Client: The target is a CARD domain-containing protein from Ignisphaera aggregans.

Target sequence: MVKRKRDRLSILFDILKALSEEPQNPTKLAVLVNMPYDRLKKILDELVEKGLLQYEEQGRVRIYSLSKDGCKVYEELRRVRKVLQDYGLLD

Starting minibinder sequence: QEPSEEEKREVLARLFRHYYRLFVRSLRRNGRRSRAAVRSFIAFLFIMEVALDFDEDFLKELAREEGDDDVREDYYDYRRFWISQ

Structure prediction before any mutation:
């Protein structure tokens, strides 16, 4: 039996949603999205490489935020999710 | 009142076609690594995952109807990259 854990797309949406509210360090972000830090760090690196996130160094800590393209992705996903929710296809 | 299964299929097909075609357009205009292609592809993958959970045979039908073999290869490269690598 294949058990579908929280898929990467749901995790992506949660990350974008959290960062749409305010910039975050990765330790706090890991708590907000309920994910082990090491796994989150790899995803964040990927999202920066793809241009959806950006970060600033503040001391020894990176503070992540949505890039302009990341905001556009989040807004599009919100709209799609809303339609799917309205039709009972997504909780 | 809950939407019927037919209504659910119709909205999934419409969203699938819309975002697939937007993705194809972005690939052809902007290239495989463009941020516009990434944006449209991510929305498309959400629809694919929802359709898979709803009715896998229906998803296969949708994918068969829309696929151009060359564009389909680009789709699978993107899918592998964003889903379960």
């Amino acid at each position: 039996m294949v058990k579908r854990k929280r898929d990467r797309l749901s995790i992506l949406f949660d990350i974008l949603k959290a960062l749409s509210e305010e910039p975050q360090n990765p330790t706090k972000l890991a708590v907000l999205v309920n994910m082990p830090y090491d796994r989150l760090k790899k995803i964040l690196d990927e999202l920066v490489e793809k241009g959806l996130l950006q970060y600033e160094e503040q001391g020894r800590v990176r503070i992540y935020s949505l890039s302009k393209d990341g905001c556009k992705v989040y807004e599009e996903l919100r709209r799609v999710r809303k339609v799917l929710q309205d039709y009972g296809l997504l909780d | 009142q809950e939407p019927s299964e037919e209504e659910k299929r119709e909205v999934l097909a419409r969203l699938f076609r819309h975002y697939y075609r937007l993705f194809v357009r972005s690939l052809r205009r902007n290239g495989r690594r463009s941020r516009a292609a990434v944006r449209s592809f991510i929305a498309f993958l959400f629809i694919m995952e929802v359709a898979l959970d709803f009715d896998e045979d229906f998803l296969k039908e949708l994918a068969r109807e829309e696929g151009d073999d060359d564009v389909r290869e680009d789709y699978y490269d993107y899918r592998r990259f964003w889903i379960s690598q």

Consultant: Every structure and binding outcome here is computed, and none is measured.

Client: With the binder's Tyr19 to Leu and Glu49 to Lys, would it hold the target more firmly?

Consultant: No, far less firmly, by prediction. Tyr19 hydrogen-bonds to target Glu76 and rests on Val80, whereas leucine lacks the hydroxyl and hardly reaches either. Lys49 trades contact with target Leu9 for a salt bridge to Asp7. Either edit could be responsible.

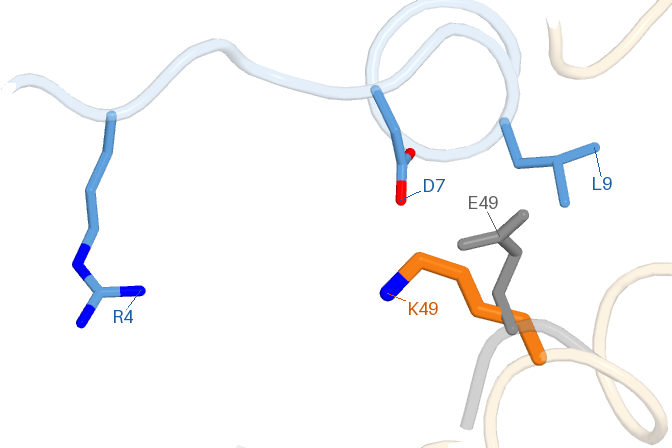
Binder Glu49 to Lys near target Arg4, Asp7 and Leu9, with the old side chain gray, the new one orange and target residues blue. Dashes in these pictures mark polar contacts in a single prediction; the discussion ignores those that don't recur across predictions.

Client: Does a variant with Pro3 to Asp and Arg39 to Leu gain or lose affinity?

Consultant: Neither; predicted affinity is about the same. Asp3 gives up proline's contact with target Tyr87. Leu39 keeps target Val73, meets Asp69 and removes a positive charge beside Lys72. The effects may be small or may cancel.

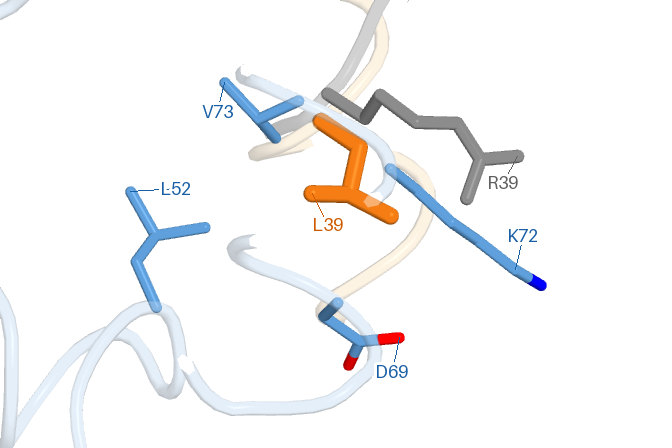
Binder Arg39 to Leu near target Asp69, Lys72 and Val73.

Client: Do Ala43 to Phe and Phe54 to Ser impair binding?

Consultant: No, modelled binding is left intact. Phenylalanine lies against target Val73, Glu76 and Leu77, where alanine makes little contact. Ser54 lets go of target Leu89, as does binder Leu12, so packing gained in one place may offset packing lost in another. We keep the starting sequence.

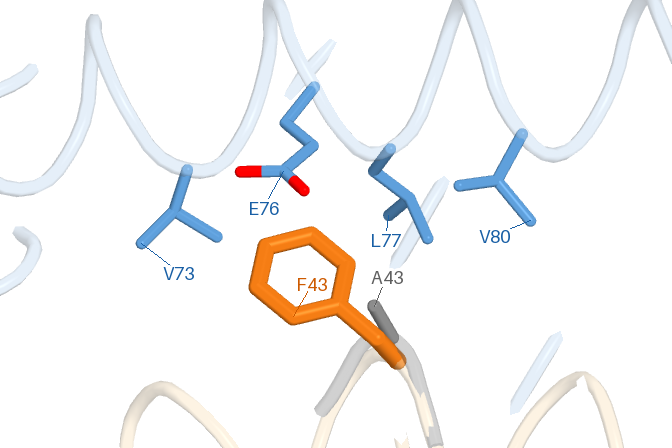
Binder Ala43 to Phe near target Val73, Glu76, Leu77 and Val80.

Client: Do Lys8 to Arg and Trp82 to Ile give the target a stronger partner?

Consultant: Yes, a stronger one is predicted. Arg8, in the binder's first helix, keeps target Leu89 and adds a hydrogen bond to the Tyr87 backbone. In the fourth helix, Ile82 only grazes the target, giving up tryptophan's packing on Leu47, Lys50 and Leu52. The new bond may help, though the edits are not separated. This becomes the parent sequence.

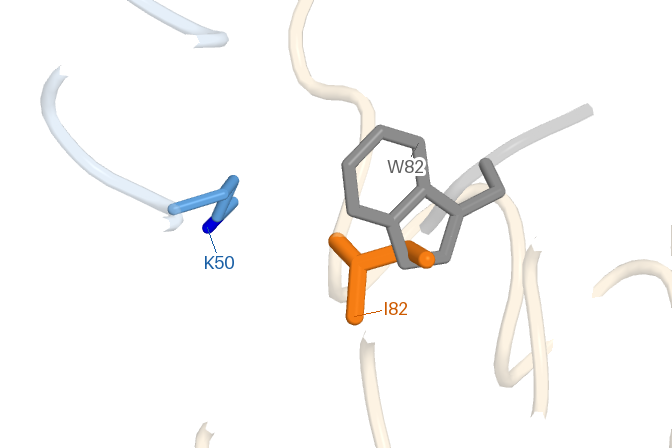
Binder Trp82 to Ile near target Lys50, with the old binder laid onto the new pose.

Client: Would Phe46 to Asn with Arg79 to Leu tighten the hold?

Consultant: No, the predicted hold is far weaker. In the parent sequence, Phe46 in the second helix covers target Leu9, Leu77 and Arg81, and short, neutral asparagine may replace it poorly. Leu79 removes a positive charge that sits near target Arg8. The variant has no reliable docked structure, so its contacts cannot be judged.

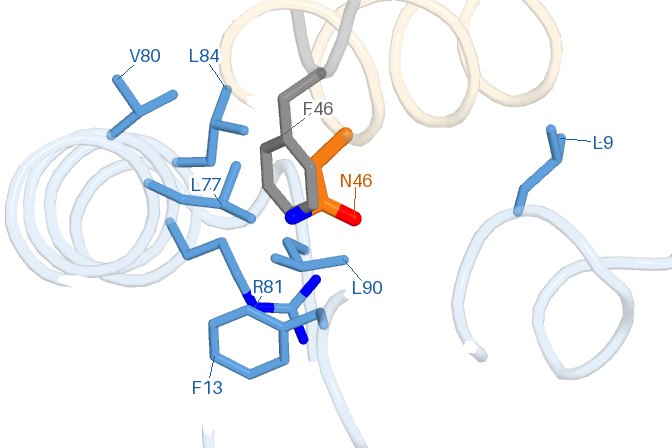
Binder Phe46 to Asn near target Leu9, Leu77, Arg81 and Leu84.

Client: How does affinity change with Arg8 to Val and Asp53 to Gly?

Consultant: The variant is expected to lose a great deal, and its placement is uncertain too. Valine cannot supply Arg8's side-chain hydrogen bond to target Tyr87. Glycine removes Asp53's salt bridge with target Arg6 and may loosen the helix.

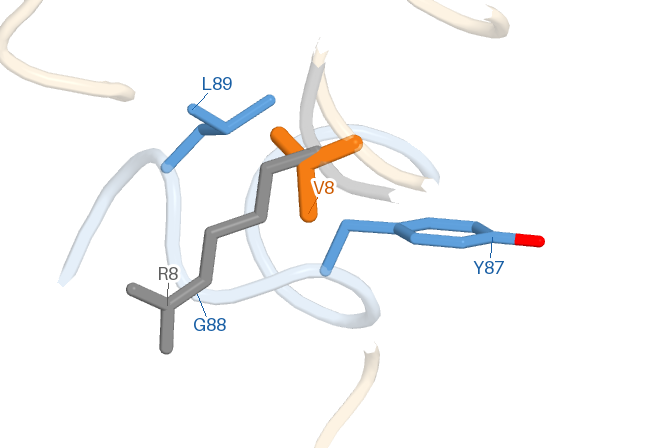
Binder Arg8 to Val near target Tyr87, Gly88 and Leu89, with the variant laid onto the earlier pose.

Client: Does binding suffer with Tyr20 to Ala and Ala43 to Val?

Consultant: No, predicted binding improves. Position 20 has no lasting target contact either way, while Val43 settles against target Glu76 and Leu77, plausibly filling space that alanine leaves. Binder Arg35 also regains a salt bridge with target Asp69, although Ile42 loses target Val73 and Leu77. Both edits enter the parent sequence.

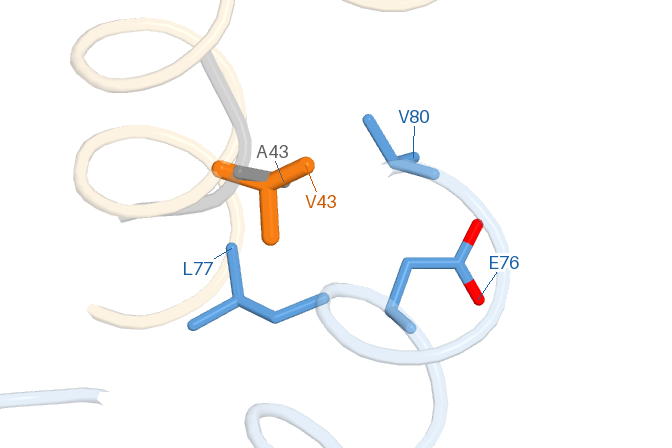
Binder Ala43 to Val near target Glu76, Leu77 and Val80.

Client: Is the binder a stronger partner with Phe46 to Tyr and Ser84 to Asp?

Consultant: No, a weaker one in the models. Tyr46 hydrogen-bonds to target Arg81 and keeps Leu77, but loses phenylalanine's contacts with Leu9, Val80 and Leu84. A neutral hydrogen bond may not repay that loss. Binder position 84 makes no consistent contact before or after.

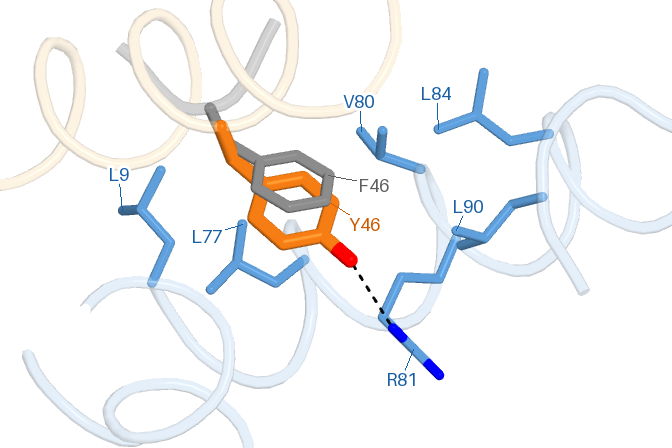
Binder Phe46 to Tyr near target Leu9, Leu77, Val80, Arg81 and Leu84.

Client: Would Ile42 to Met and Phe46 to Glu make the grip firmer?

Consultant: Yes, firmer, as computed. Met42 touches target Leu52, as isoleucine does. Glu46 gives up much of the ring's hydrophobic contact but keeps target Leu77 and forms a salt bridge with Arg81, while binder Asp53 pairs with target Arg6. Acids plausibly suit this basic patch, though methionine may contribute. Both edits carry forward.

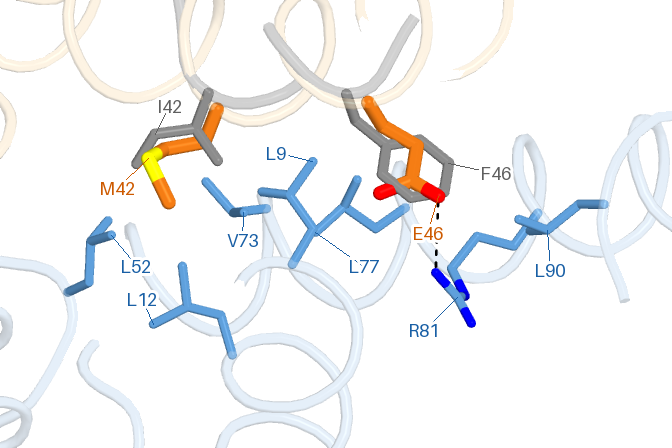
Binder Phe46 to Glu and Ile42 to Met near target Leu9, Leu52, Leu77 and Arg81.

Client: Do Glu5 to Asp and Phe81 to Pro raise or lower affinity?

Consultant: They lower predicted affinity. Neither original residue holds the target steadily in the parent sequence; Asp5 stays clear and Pro81 just brushes target Glu46. Binder Glu49 loses target Lys5, but small gains appear elsewhere, so the contacts offer no clear explanation.

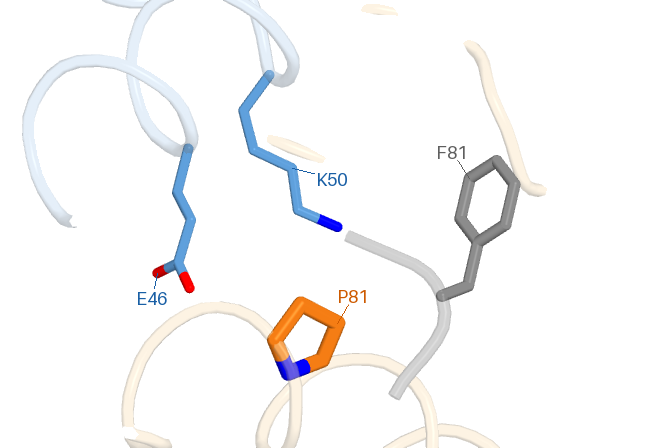
Binder Phe81 to Pro near target Glu46 and Lys50, with the old binder laid onto the new pose.

Client: Is binding impaired by Glu49 to Leu and Arg79 to Lys?

Consultant: Yes, severely, according to the prediction. Leu49 keeps target Leu9 but loses Lys5, and Lys79 leaves that lysine too. Both replacements of binder Glu49 so far accompany large losses, suggesting that an acid belongs near the target's basic N-terminal stretch, though neither comes alone.

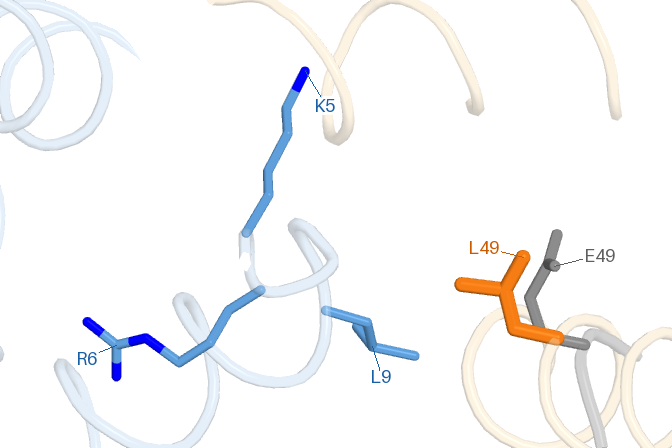
Binder Glu49 to Leu near target Lys5, Arg6 and Leu9.

Client: Do Arg35 to Tyr and Ile82 to Val make a stronger partner?

Consultant: No, a much weaker one is expected. Tyr35 spreads across target Lys50, Gly51 and Asp69 but cannot keep arginine's salt bridge to Asp69. The shorter Val82 scarcely reaches target Lys50, and binder Met42 loses target Leu52. Lost charge pairing, lost reach or both could matter.

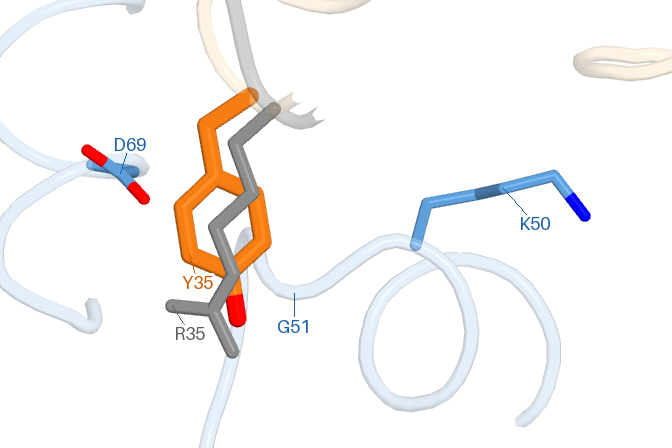
Binder Arg35 to Tyr near target Lys50, Gly51 and Asp69.

Client: With Arg79 to Trp, Phe81 to Pro and Ser84 to Asp, would the binder hold more firmly?

Consultant: Yes, the modelled hold is firmer. Arg79 sits beside the like-charged target Lys5, whereas Trp79 lies against Lys50, whose long side chain suits an aromatic face. Pro81 meets target Glu46, Asp84 lightly touches target Arg8, and binder Met42 shifts from target Leu52 to Leu16. Pro81 and Asp84 each appear in a weaker variant earlier, so the benefit may come from tryptophan or from the combination. All three join the parent sequence.

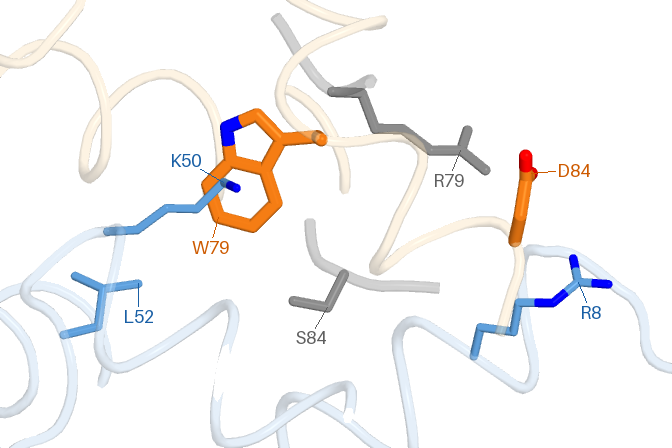
Binder Arg79 to Trp and Ser84 to Asp near target Arg8, Lys50 and Leu52, with the old binder laid onto the new pose.

Client: Is affinity gained or lost with Arg39 to Ala and Ile83 to Ser?

Consultant: Lost, by a wide predicted margin. Binder Arg39 now forms a salt bridge with target Asp69 and lies along Lys72 and Val73; alanine retains only a faint touch on Val73. Ser83 loses isoleucine's contact with target Lys5 and its backbone hydrogen bond to target Arg8. Binder Met42 also leaves target Leu12, Leu16 and Leu77.

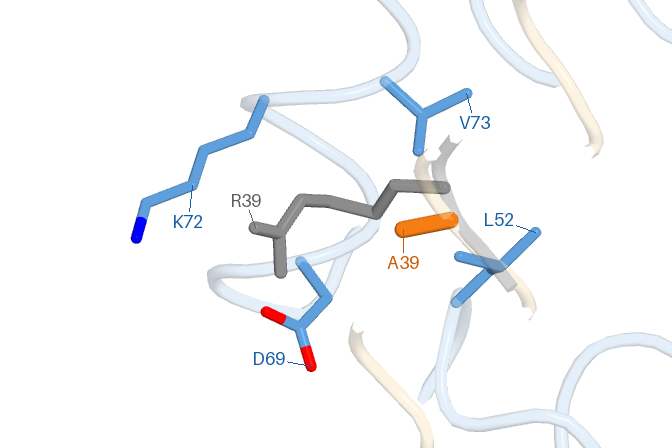
Binder Arg39 to Ala near target Asp69, Lys72 and Val73.

Client: Do His18 to Arg, Arg39 to Ala and Tyr78 to Phe harm binding?

Consultant: Yes, computed binding is impaired. Position 18 stays off the target, and Ala39 again forfeits the salt bridge. Phe78 keeps its packing and backbone hydrogen bond at target Lys50, but without the hydroxyl it loses the bond to target Glu49.

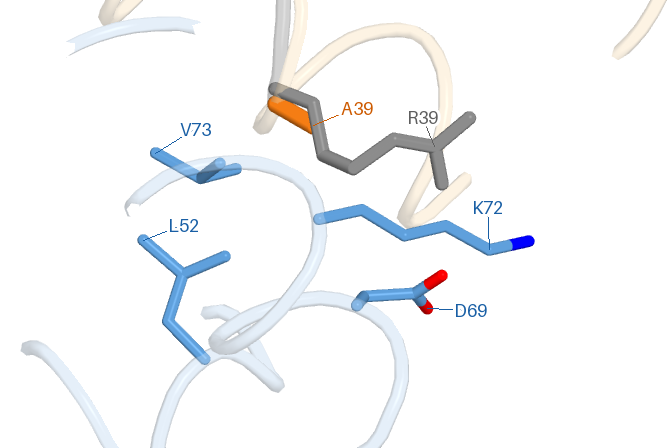
Binder Arg39 to Ala beside target Leu52, Asp69, Lys72 and Val73.

Client: Does the target get a stronger partner from Pro3 to Ala with Arg39 to Ala?

Consultant: No, a weaker one is predicted. Ala3 preserves the contact with target Tyr87, which points toward Ala39 and its lost contacts, although binder Tyr78 also loses its bond to target Glu49. Since the earlier Leu39 variant holds level, side-chain length may matter here as well as charge.

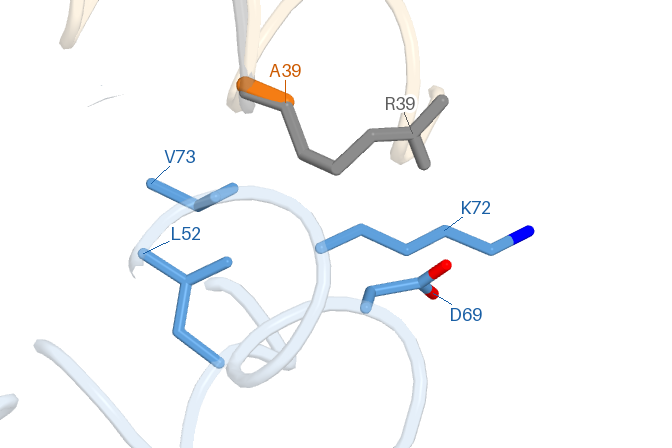
Binder Arg39 to Ala with target Asp69, Lys72 and Val73 alongside.

Client: Would Glu46 to Tyr and Ile83 to Ser strengthen the hold?

Consultant: No, the expected hold is much weaker. Tyr46 adds contacts with target Leu9, Leu84 and Leu90, but swaps the Arg81 salt bridge for a hydrogen bond. Ser83 leaves the target, and binder Met42 loses target Leu16 and Leu77. Each edit also features in another weakened variant, so either may be costly.

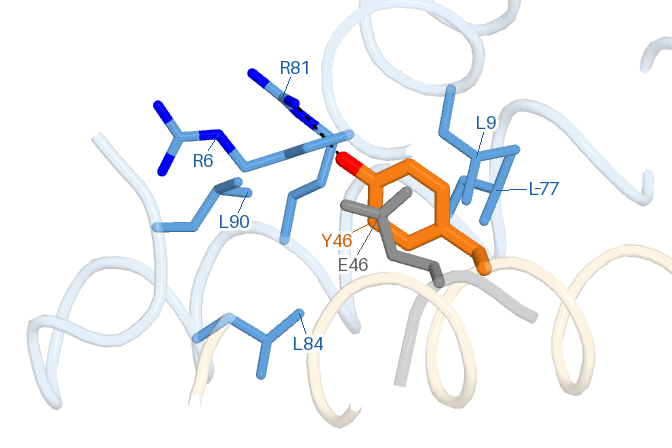
Binder Glu46 to Tyr near target Leu9, Leu77, Arg81, Leu84 and Leu90.

Client: Which design is best overall?

Consultant: The one carrying Arg8, Ala20, Met42, Val43, Glu46, Trp79, Pro81, Ile82 and Asp84. It is predicted to bind far better than the start, with a confidently modelled interface.

Final sequence: QEPSEEERREVLARLFRHYARLFVRSLRRNGRRSRAAVRSFMVFLEIMEVALDFDEDFLKELAREEGDDDVREDYYDYWRPIIDQ

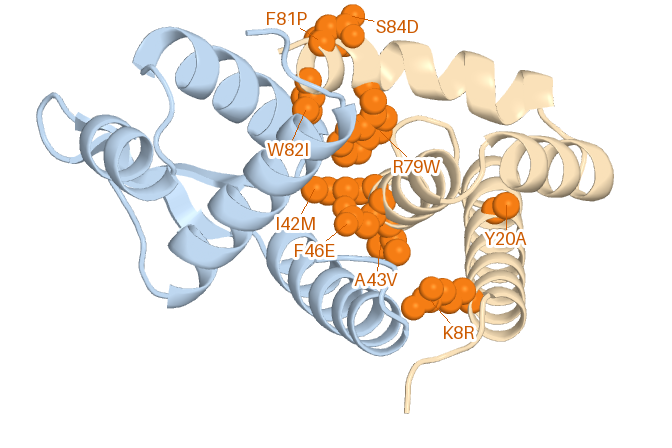
The final complex, with the target pale blue, the binder pale orange and side chains that differ from the start as orange spheres.

Client: What does this target want from a binder?

Consultant: The predictions favor a hydrophobic center bordered by matched charges, though combined edits leave individual contributions uncertain. In the binder's second helix, flexible Met42 and compact Val43 cover target Leu12, Leu16, Val73, Leu77 and Val80. Acids at binder positions 46, 49 and 53 face target Arg81, Lys5 and Arg6, while long arginines at 35 and 39 reach Asp69.

In the first helix, the models favor hydrogen-bond donors: Arg8 for the target's Tyr87 backbone and Tyr19 for its Glu76. In the fourth, they favor aromatic Tyr78 and Trp79 against target Lys50, with isoleucines at 82 and 83.

They disfavor variants that shorten binder positions 8, 39 or 83 to small side chains, remove the acid at 49 or 53, or put asparagine or tyrosine at 46. Extra contact is no guarantee of better predicted binding, particularly when a salt bridge is given up for it.